The target is the roadblock dynein light chain from Oomycota, possibly a single domain of it, and the binder is a nanobody.

Target sequence: MSEVEETLERIKNHKGVEGYVIADKNGAVLRRHPHMDPANAERYSTYMKELTTKARGVVRDLNPKNDLQYLRIRLKKFEILVAHEKEFLVIVIQKWSPTAA

Starting nanobody: QVKLEESGGGLVQAGGSLRLSCAASGRTFSDLDTGWFRQTPGKERELVAAISSSGGRKHYADSVKGRFTISRDNAKSTVYLQMNSLKPEDTAVYYCAALGIGGVYKYWGPGTQVTVSS

Structure prediction before any mutation:
């Protein structure tokens, strides 16, 4: 089982996942959720690569013995989880609401 | 919310053509990026074609490029899929879908069957 397929299995087991992108180290999209728009998948990959690159630099500048594990970006109706997993960038879009009732 | 309903499916011989229509009601259609998906039994729905809300940006799956054309008429709240040079492999249930927040298709029609006989 490839590392990409192992990552996909973990994503599929999370409740509330509405979208995902798996991209290589250069930002090229390797996999996207079947219901995710291709243009949006590319935009997520590009922007999240830029954002995590900056965040990783900040974390290392604050303490060189540290490394960024993931970002959680909470928006009005969903959140974006971004992590570097081995050789690729993993982006998950999942449901979130401040008033879930 | 938005309600989508497909029409125009049916049986057609290989090499033939069909035009699918997707009528939208409820929310302002002119704000919605839309697309066509298809599904064969036992498989996931796959994106066939997508069109931006203005009609200025279009996307096609490699398997249909040059044969299918997506278009929209915002005055009629309708998206079309013109399917030419149909192949038996195009046999599927075709779904109209609209893009939600987050860049994921969230609003779906009930689907229309397209069957291409050899």
């Amino acid at each position: 089982m490839s590392e990409v397929e192992e990552t996909l299995e973990r994503i599929k087991n999370h409740k509330g996942v509405e979208g995902y992108v798996i991209a290589d180290k250069n930002g090229a999209v390797l996999r996207r959720h079947p219901h995710m728009d291709p243009a949006n998948a590319e935009r997520y990959s590009t922007y999240m690569k830029e954002l995590t690159t900056k965040a990783r630099g900040v974390v290392r500048d604050l303490n060189p013995k540290n490394d960024l594990q993931y970002l959680r970006i909470r928006l009005k109706k969903f959140e974006i989880l971004v992590a570097h997993e081995k050789e690729f960038l993993v982006i998950v879009i999942q449901k979130w609401s401040p008033t879930a009732a | 919310q938005v309600k989508l309903e497909e029409s125009g499916g049916g049986l057609v011989q290989a090499g033939g053509s069909l035009r699918l229509s997707c009528a939208a009601s409820g929310r302002t259609f002119s704000d919605l990026d839309t697309g066509w998906f298809r599904q064969t039994p036992g498989k996931e729905r796959e994106l066939v074609a997508a069109i931006s809300s203005s009609g200025g940006r279009k996307h096609y799956a490699d398997s249909v490029k040059g044969r299918f054309t997506i278009s929209r008429d915002n005055a009629k709240s309708t998206v079309y899929l013109q399917m030419n040079s149909l192949k038996p492999e195009d046999t599927a249930v075709y779904y109209c879908a609209a893009l939600g927040i987050g860049g994921v298709y969230k609003y779906w029609g009930p689907g229309t069957q397209v069957t291409v006989s050899s």

Residues are numbered sequentially along each chain, without an antibody numbering scheme. Every structure, gain and loss described here is a computational estimate, not a measurement.

The nanobody sits mainly on its CDR3 loop. Its Gly103 and Tyr105 make backbone-to-backbone hydrogen bonds with target Asp37 and His35, respectively, while the Gly102 backbone bonds to target Tyr44. Binder Leu99 rests on target Asp37, Val104 lies against target Glu18 and His35, and Lys106 forms a salt bridge with that glutamate. Framework and CDR2 residues add packing around target His35 and Pro38. This design is the first lead, and replacements are always made in the current lead nanobody.

Problem: Does changing leucine 99 to alanine and valine 104 to leucine improve binding?

Solution: No, predicted binding declines sharply. No reliable pose emerges. Alanine may be too short to pack against target Asp37, but neither replacement is tested alone.

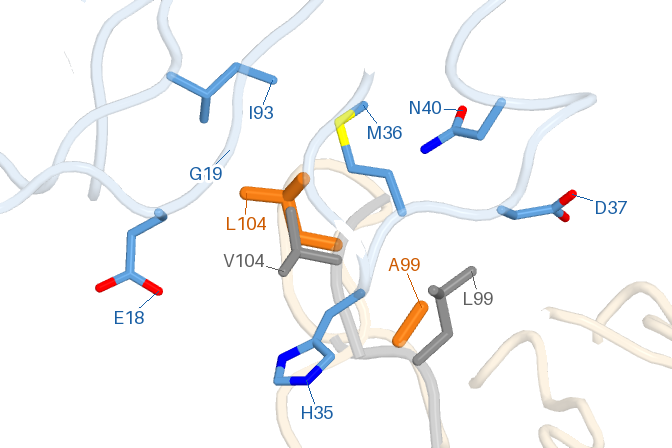
Leucine 99 to alanine and valine 104 to leucine near target His35 and Asp37, with old side chains gray, new ones orange and target residues blue. The close-ups each come from a single predicted structure, whose polar contacts are dashed; the description keeps to bonds found in a majority of the models.

Problem: How does a design with glycine 102 to tyrosine, glycine 103 to isoleucine and lysine 106 to serine compare with the current lead?

Solution: Its predicted affinity falls far short. It cannot be placed with confidence, perhaps because bulky side chains crowd the backbone bonds to target Tyr44 and Asp37.

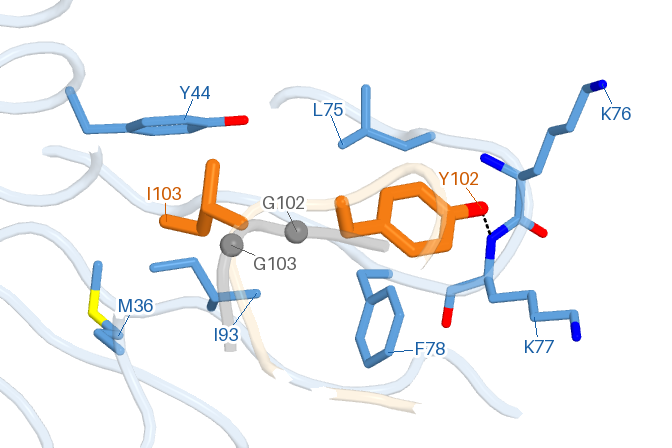
Glycine 102 to tyrosine and glycine 103 to isoleucine near target Tyr44 and Phe78.

Problem: Does changing isoleucine 101 to glutamate, glycine 102 to asparagine and tyrosine 105 to phenylalanine improve, impair or maintain binding?

Solution: It is predicted to improve binding, and this design becomes the lead. Asn102 keeps the backbone bond to target Tyr44, adds a hydrogen bond to target Glu18 and packs against target Phe78 and Ile93. These gains plausibly outweigh looser packing at 101 and the loss of both the Lys106 salt bridge and the tyrosine's bond to target Asp37.

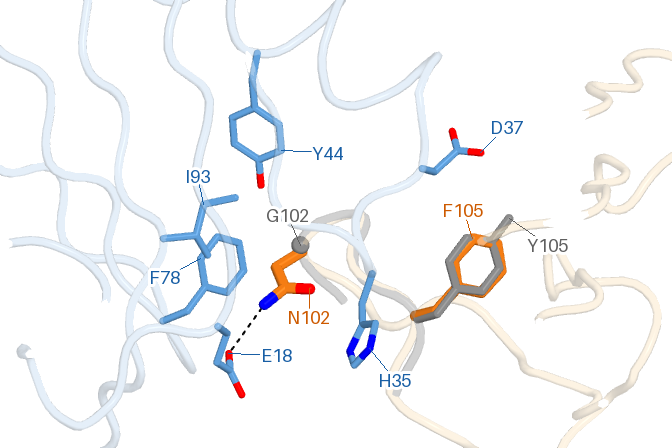
Glycine 102 to asparagine and tyrosine 105 to phenylalanine near target Glu18 and Asp37.

Problem: Is binding stronger after changing asparagine 102 to glycine and phenylalanine 105 to leucine?

Solution: No, modelled binding is much weaker. The pose is uncertain, but glycine has no side chain to offer target Glu18, Phe78 or Ile93.

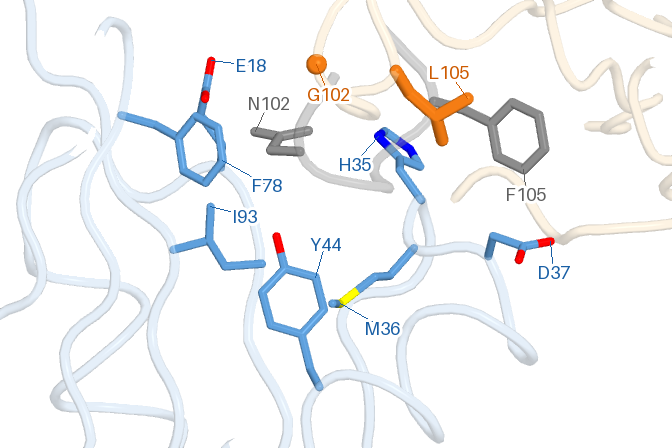
Asparagine 102 to glycine and phenylalanine 105 to leucine, laid onto the earlier pose near target Glu18 and Asp37.

Problem: How does a design with arginine 57 to leucine and leucine 99 to isoleucine measure up?

Solution: It falls short in predicted affinity. Position 57 loses target Ala39, and Ile99 leaves target Asp37, only grazing Asn40. Binder Gly103 and Phe105 also lose that aspartate, suggesting a shifted loop.

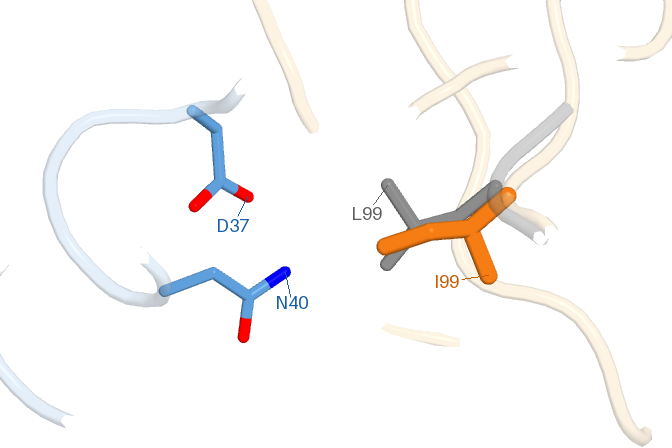
Leucine 99 to isoleucine near target Asp37 and Asn40.

Problem: What effect does changing leucine 99 to valine and phenylalanine 105 to leucine have?

Solution: It is expected to impair binding severely. Both original residues lie against target Asp37, and smaller ones may cover it poorly, though no dependable pose confirms this.

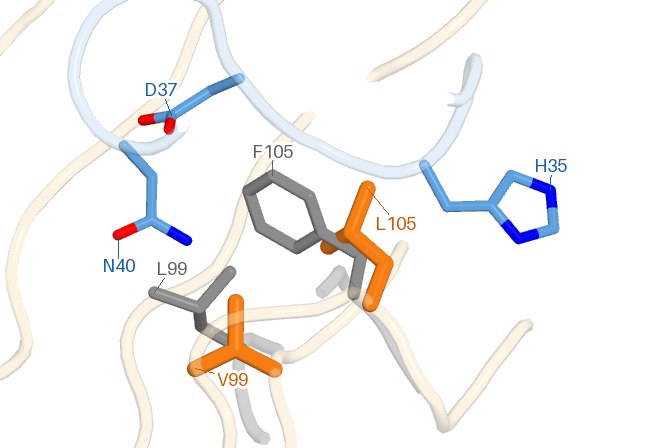
Leucine 99 to valine and phenylalanine 105 to leucine near target His35 and Asp37.

Problem: Does changing aspartate 33 to asparagine, serine 52 to threonine and valine 104 to leucine improve binding?

Solution: Yes, predicted binding improves, and all three are carried forward. Binder Asn33 gains a hydrogen bond to target Asp37, which the former aspartate probably repelled. The longer Leu104 keeps target Glu18 and His35 while reaching Gly19, His33 and Met36. Thr52 only brushes target Ala39, and Arg57 gains a salt bridge with target Glu42. No single replacement can take the credit.

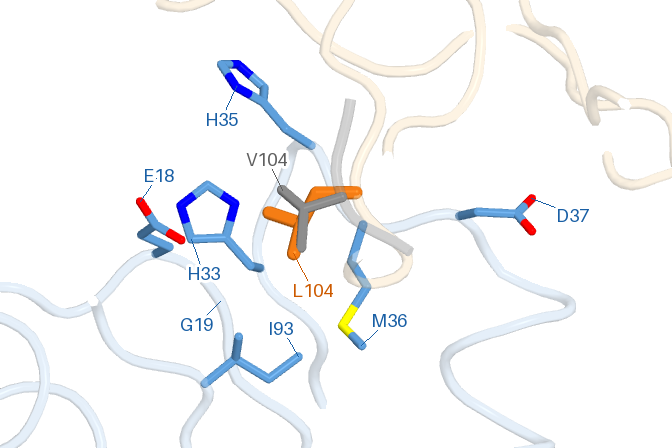
Valine 104 to leucine near target Gly19, His33 and Met36.

Problem: How does a design with glutamate 101 to lysine, asparagine 102 to methionine and glycine 103 to methionine compare?

Solution: Its computed affinity is far below the lead's. No trustworthy pose results. Glu101 pairs with target Lys77 in the current lead, so lysine may be repelled, and methionine cannot reproduce asparagine's bond to target Glu18.

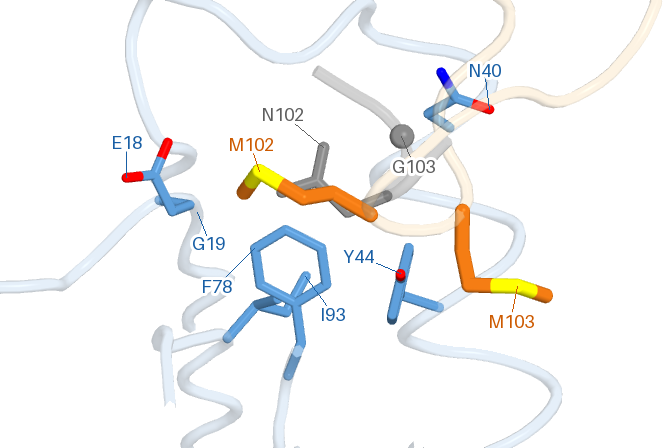
Asparagine 102 and glycine 103 to methionine near target Glu18 and Tyr44.

Problem: Does changing asparagine 102 to arginine and phenylalanine 105 to asparagine help, hurt or make no difference?

Solution: It hurts predicted binding greatly. The placement is unresolved. Arginine may be too long for its site, and asparagine lacks the ring that covers target Met36 and Asp37.

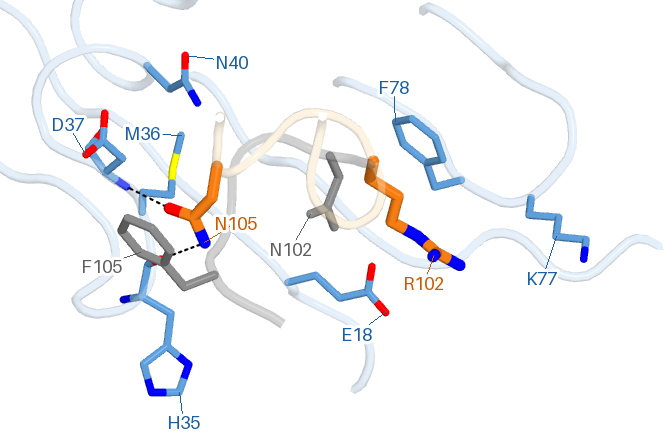
Asparagine 102 to arginine and phenylalanine 105 to asparagine near target Glu18 and Met36.

Problem: Is binding stronger after changing arginine 57 to threonine and leucine 99 to proline?

Solution: Yes, modelled binding is stronger, making this the current lead. The contacts do not explain it: Thr57 gives up the salt bridge to target Glu42, and Pro99 rests on target Asp37 as leucine does. Proline may stiffen CDR3 in a useful shape.

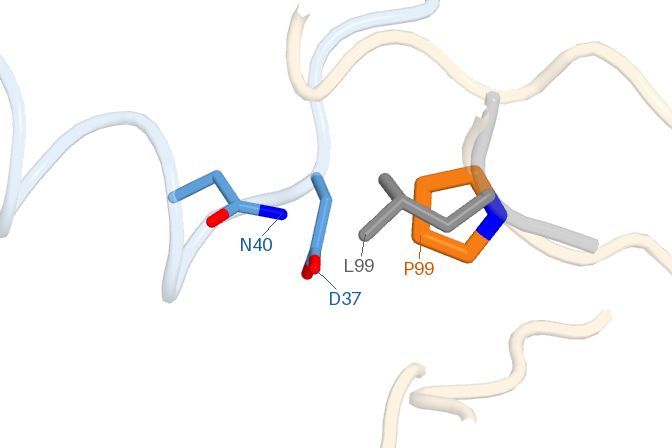
Leucine 99 to proline near target Asp37 and Asn40.

Problem: Where does a design with leucine 104 to arginine and phenylalanine 105 to alanine stand against the current lead?

Solution: It trails far behind in predicted affinity. No convincing pose remains, plausibly because both hydrophobic side chains against target Met36 are gone.

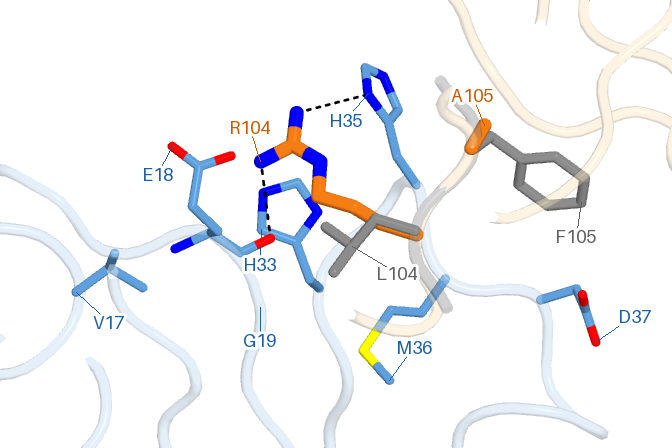
Leucine 104 to arginine and phenylalanine 105 to alanine near target His35 and Met36.

Problem: What effect does changing asparagine 102 to glycine, leucine 104 to valine and phenylalanine 105 to leucine have?

Solution: It is expected to impair binding heavily. The pose is unreliable, but shrinking three central side chains probably strips away much of the packing.

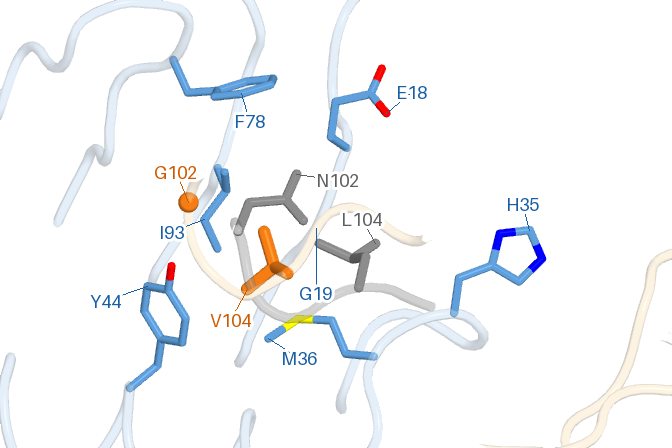
Asparagine 102 to glycine and leucine 104 to valine near target Glu18 and Phe78.

Problem: Does changing asparagine 33 to aspartate and leucine 104 to isoleucine improve binding?

Solution: No, predicted binding declines. Binder Asp33 loses the bond to target Asp37, consistent with charge repulsion. Ile104, branching closer to the backbone, gains target Ile93 but loses Gly19 and His33.

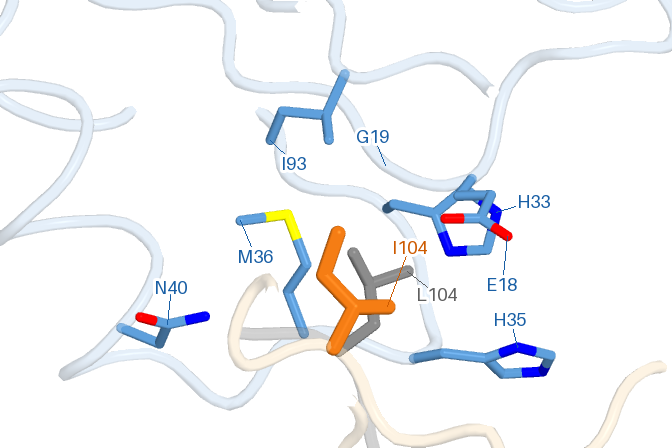
Leucine 104 to isoleucine near target Gly19, His33 and Ile93.

Problem: How does a design with asparagine 102 to tyrosine, glycine 103 to arginine and leucine 104 to valine compare?

Solution: Its modelled affinity falls far short. It finds no clear pose. Large side chains may obstruct the close backbone approach to target Asp37.

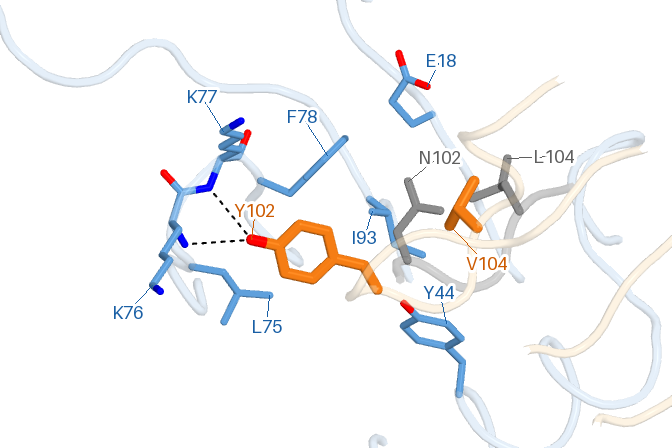
Asparagine 102 to tyrosine and leucine 104 to valine near target Glu18 and Phe78.

Problem: Does changing threonine 52 to serine, asparagine 102 to serine and leucine 104 to isoleucine improve, impair or maintain binding?

Solution: It is predicted to impair binding greatly. Ser102 keeps the hydrogen bonds but no longer reaches target Ile93, Ile104 again misses target Gly19 and His33, and binder Asn33 loses its bond to target Asp37. Conservative replacements can apparently add up to a poor fit.

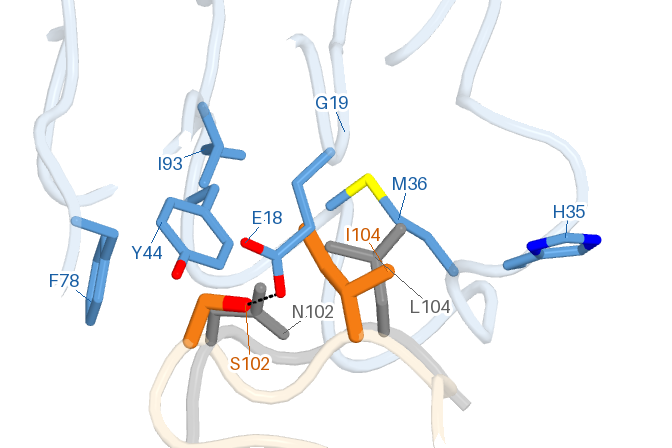
Asparagine 102 to serine and leucine 104 to isoleucine near target Glu18 and Ile93.

Problem: Is binding stronger after changing histidine 59 to isoleucine, asparagine 102 to tryptophan and leucine 104 to isoleucine?

Solution: No, computed binding drops steeply. Positions 59 and 102 lose their hydrogen bonds to target Arg32 and Glu18, and Ile104 retains only target Glu18 and His35. Tryptophan's new contact with target Leu75 seems insufficient to compensate.

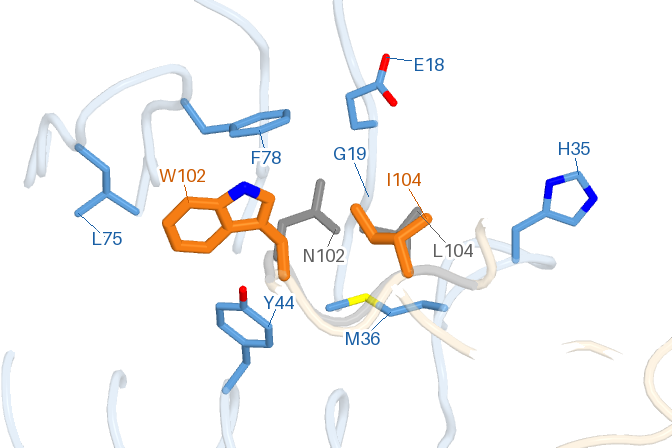
Asparagine 102 to tryptophan and leucine 104 to isoleucine near target Glu18 and Leu75.

Problem: How does a design with asparagine 33 to aspartate and proline 99 to leucine measure up?

Solution: It falls far below the lead in predicted affinity. No credible pose appears. Negative charge returns beside target Asp37 and the loop may loosen, but the starting design docks with both residues, so the size of the drop is unexplained.

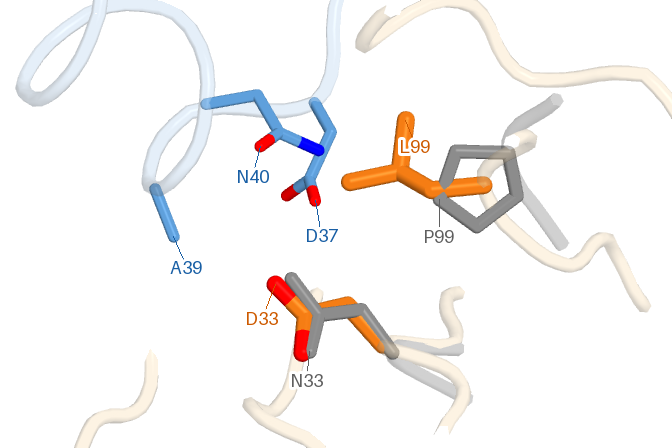
Asparagine 33 to aspartate and proline 99 to leucine, laid onto the earlier pose near target Asp37.

Problem: What effect does changing asparagine 102 to valine, leucine 104 to aspartate and phenylalanine 105 to tyrosine have?

Solution: It is expected to weaken binding sharply. Val102 keeps the packing but cannot hydrogen bond to target Glu18, and Asp104 trades broad packing for a like charge beside that glutamate. Tyr105 regains a bond to target Asp37, apparently too little to offset this.

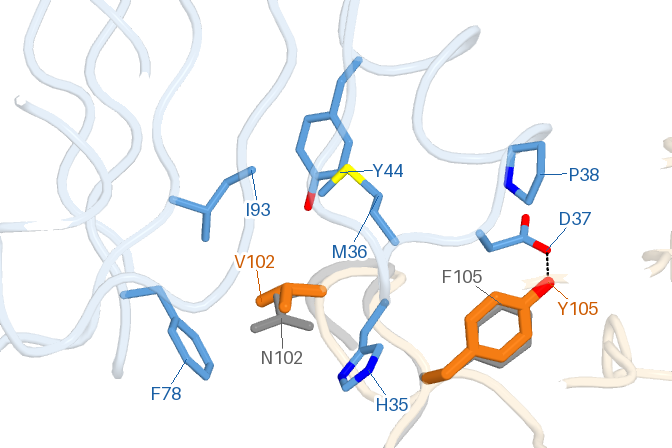
Asparagine 102 to valine and phenylalanine 105 to tyrosine near target Asp37 and Phe78.

The best design overall is the lead that acquires Thr57 and Pro99, on top of Asn33, Thr52, Glu101, Asn102, Leu104 and Phe105. Its predicted binding is far better than the start's, and its interface is modelled with confidence.

Final nanobody: QVKLEESGGGLVQAGGSLRLSCAASGRTFSDLNTGWFRQTPGKERELVAAITSSGGTKHYADSVKGRFTISRDNAKSTVYLQMNSLKPEDTAVYYCAAPGENGLFKYWGPGTQVTVSS

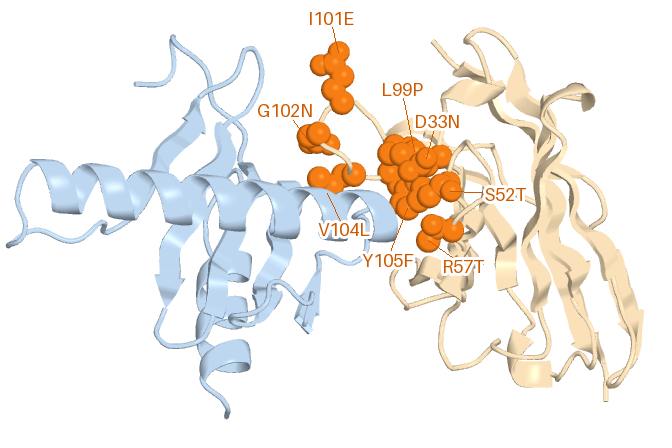
The final complex, with the target pale blue, the binder pale orange and side chains that differ from the start as orange spheres.

For this target, the predictions favor a CDR3 whose backbone pairs with target His35 and Asp37, using glycine at 103 and an aromatic ring at 105. They favor asparagine at 102, a compact amide that bonds to target Glu18 while packing against Phe78 and Ile93, and leucine at 104, which reaches target Gly19 and His33 where valine and isoleucine do not. Around this core, they favor neutral Asn33 and Pro99 beside target Asp37, and His59 against target Arg32 and Pro38.

Because the replacements come in combinations, each preference is an inference. With that caution, the predictions argue against negative charge near target Glu18 or Asp37, bulky side chains at binder positions 102 and 103, and smaller or charged ones in place of Leu104 and Phe105.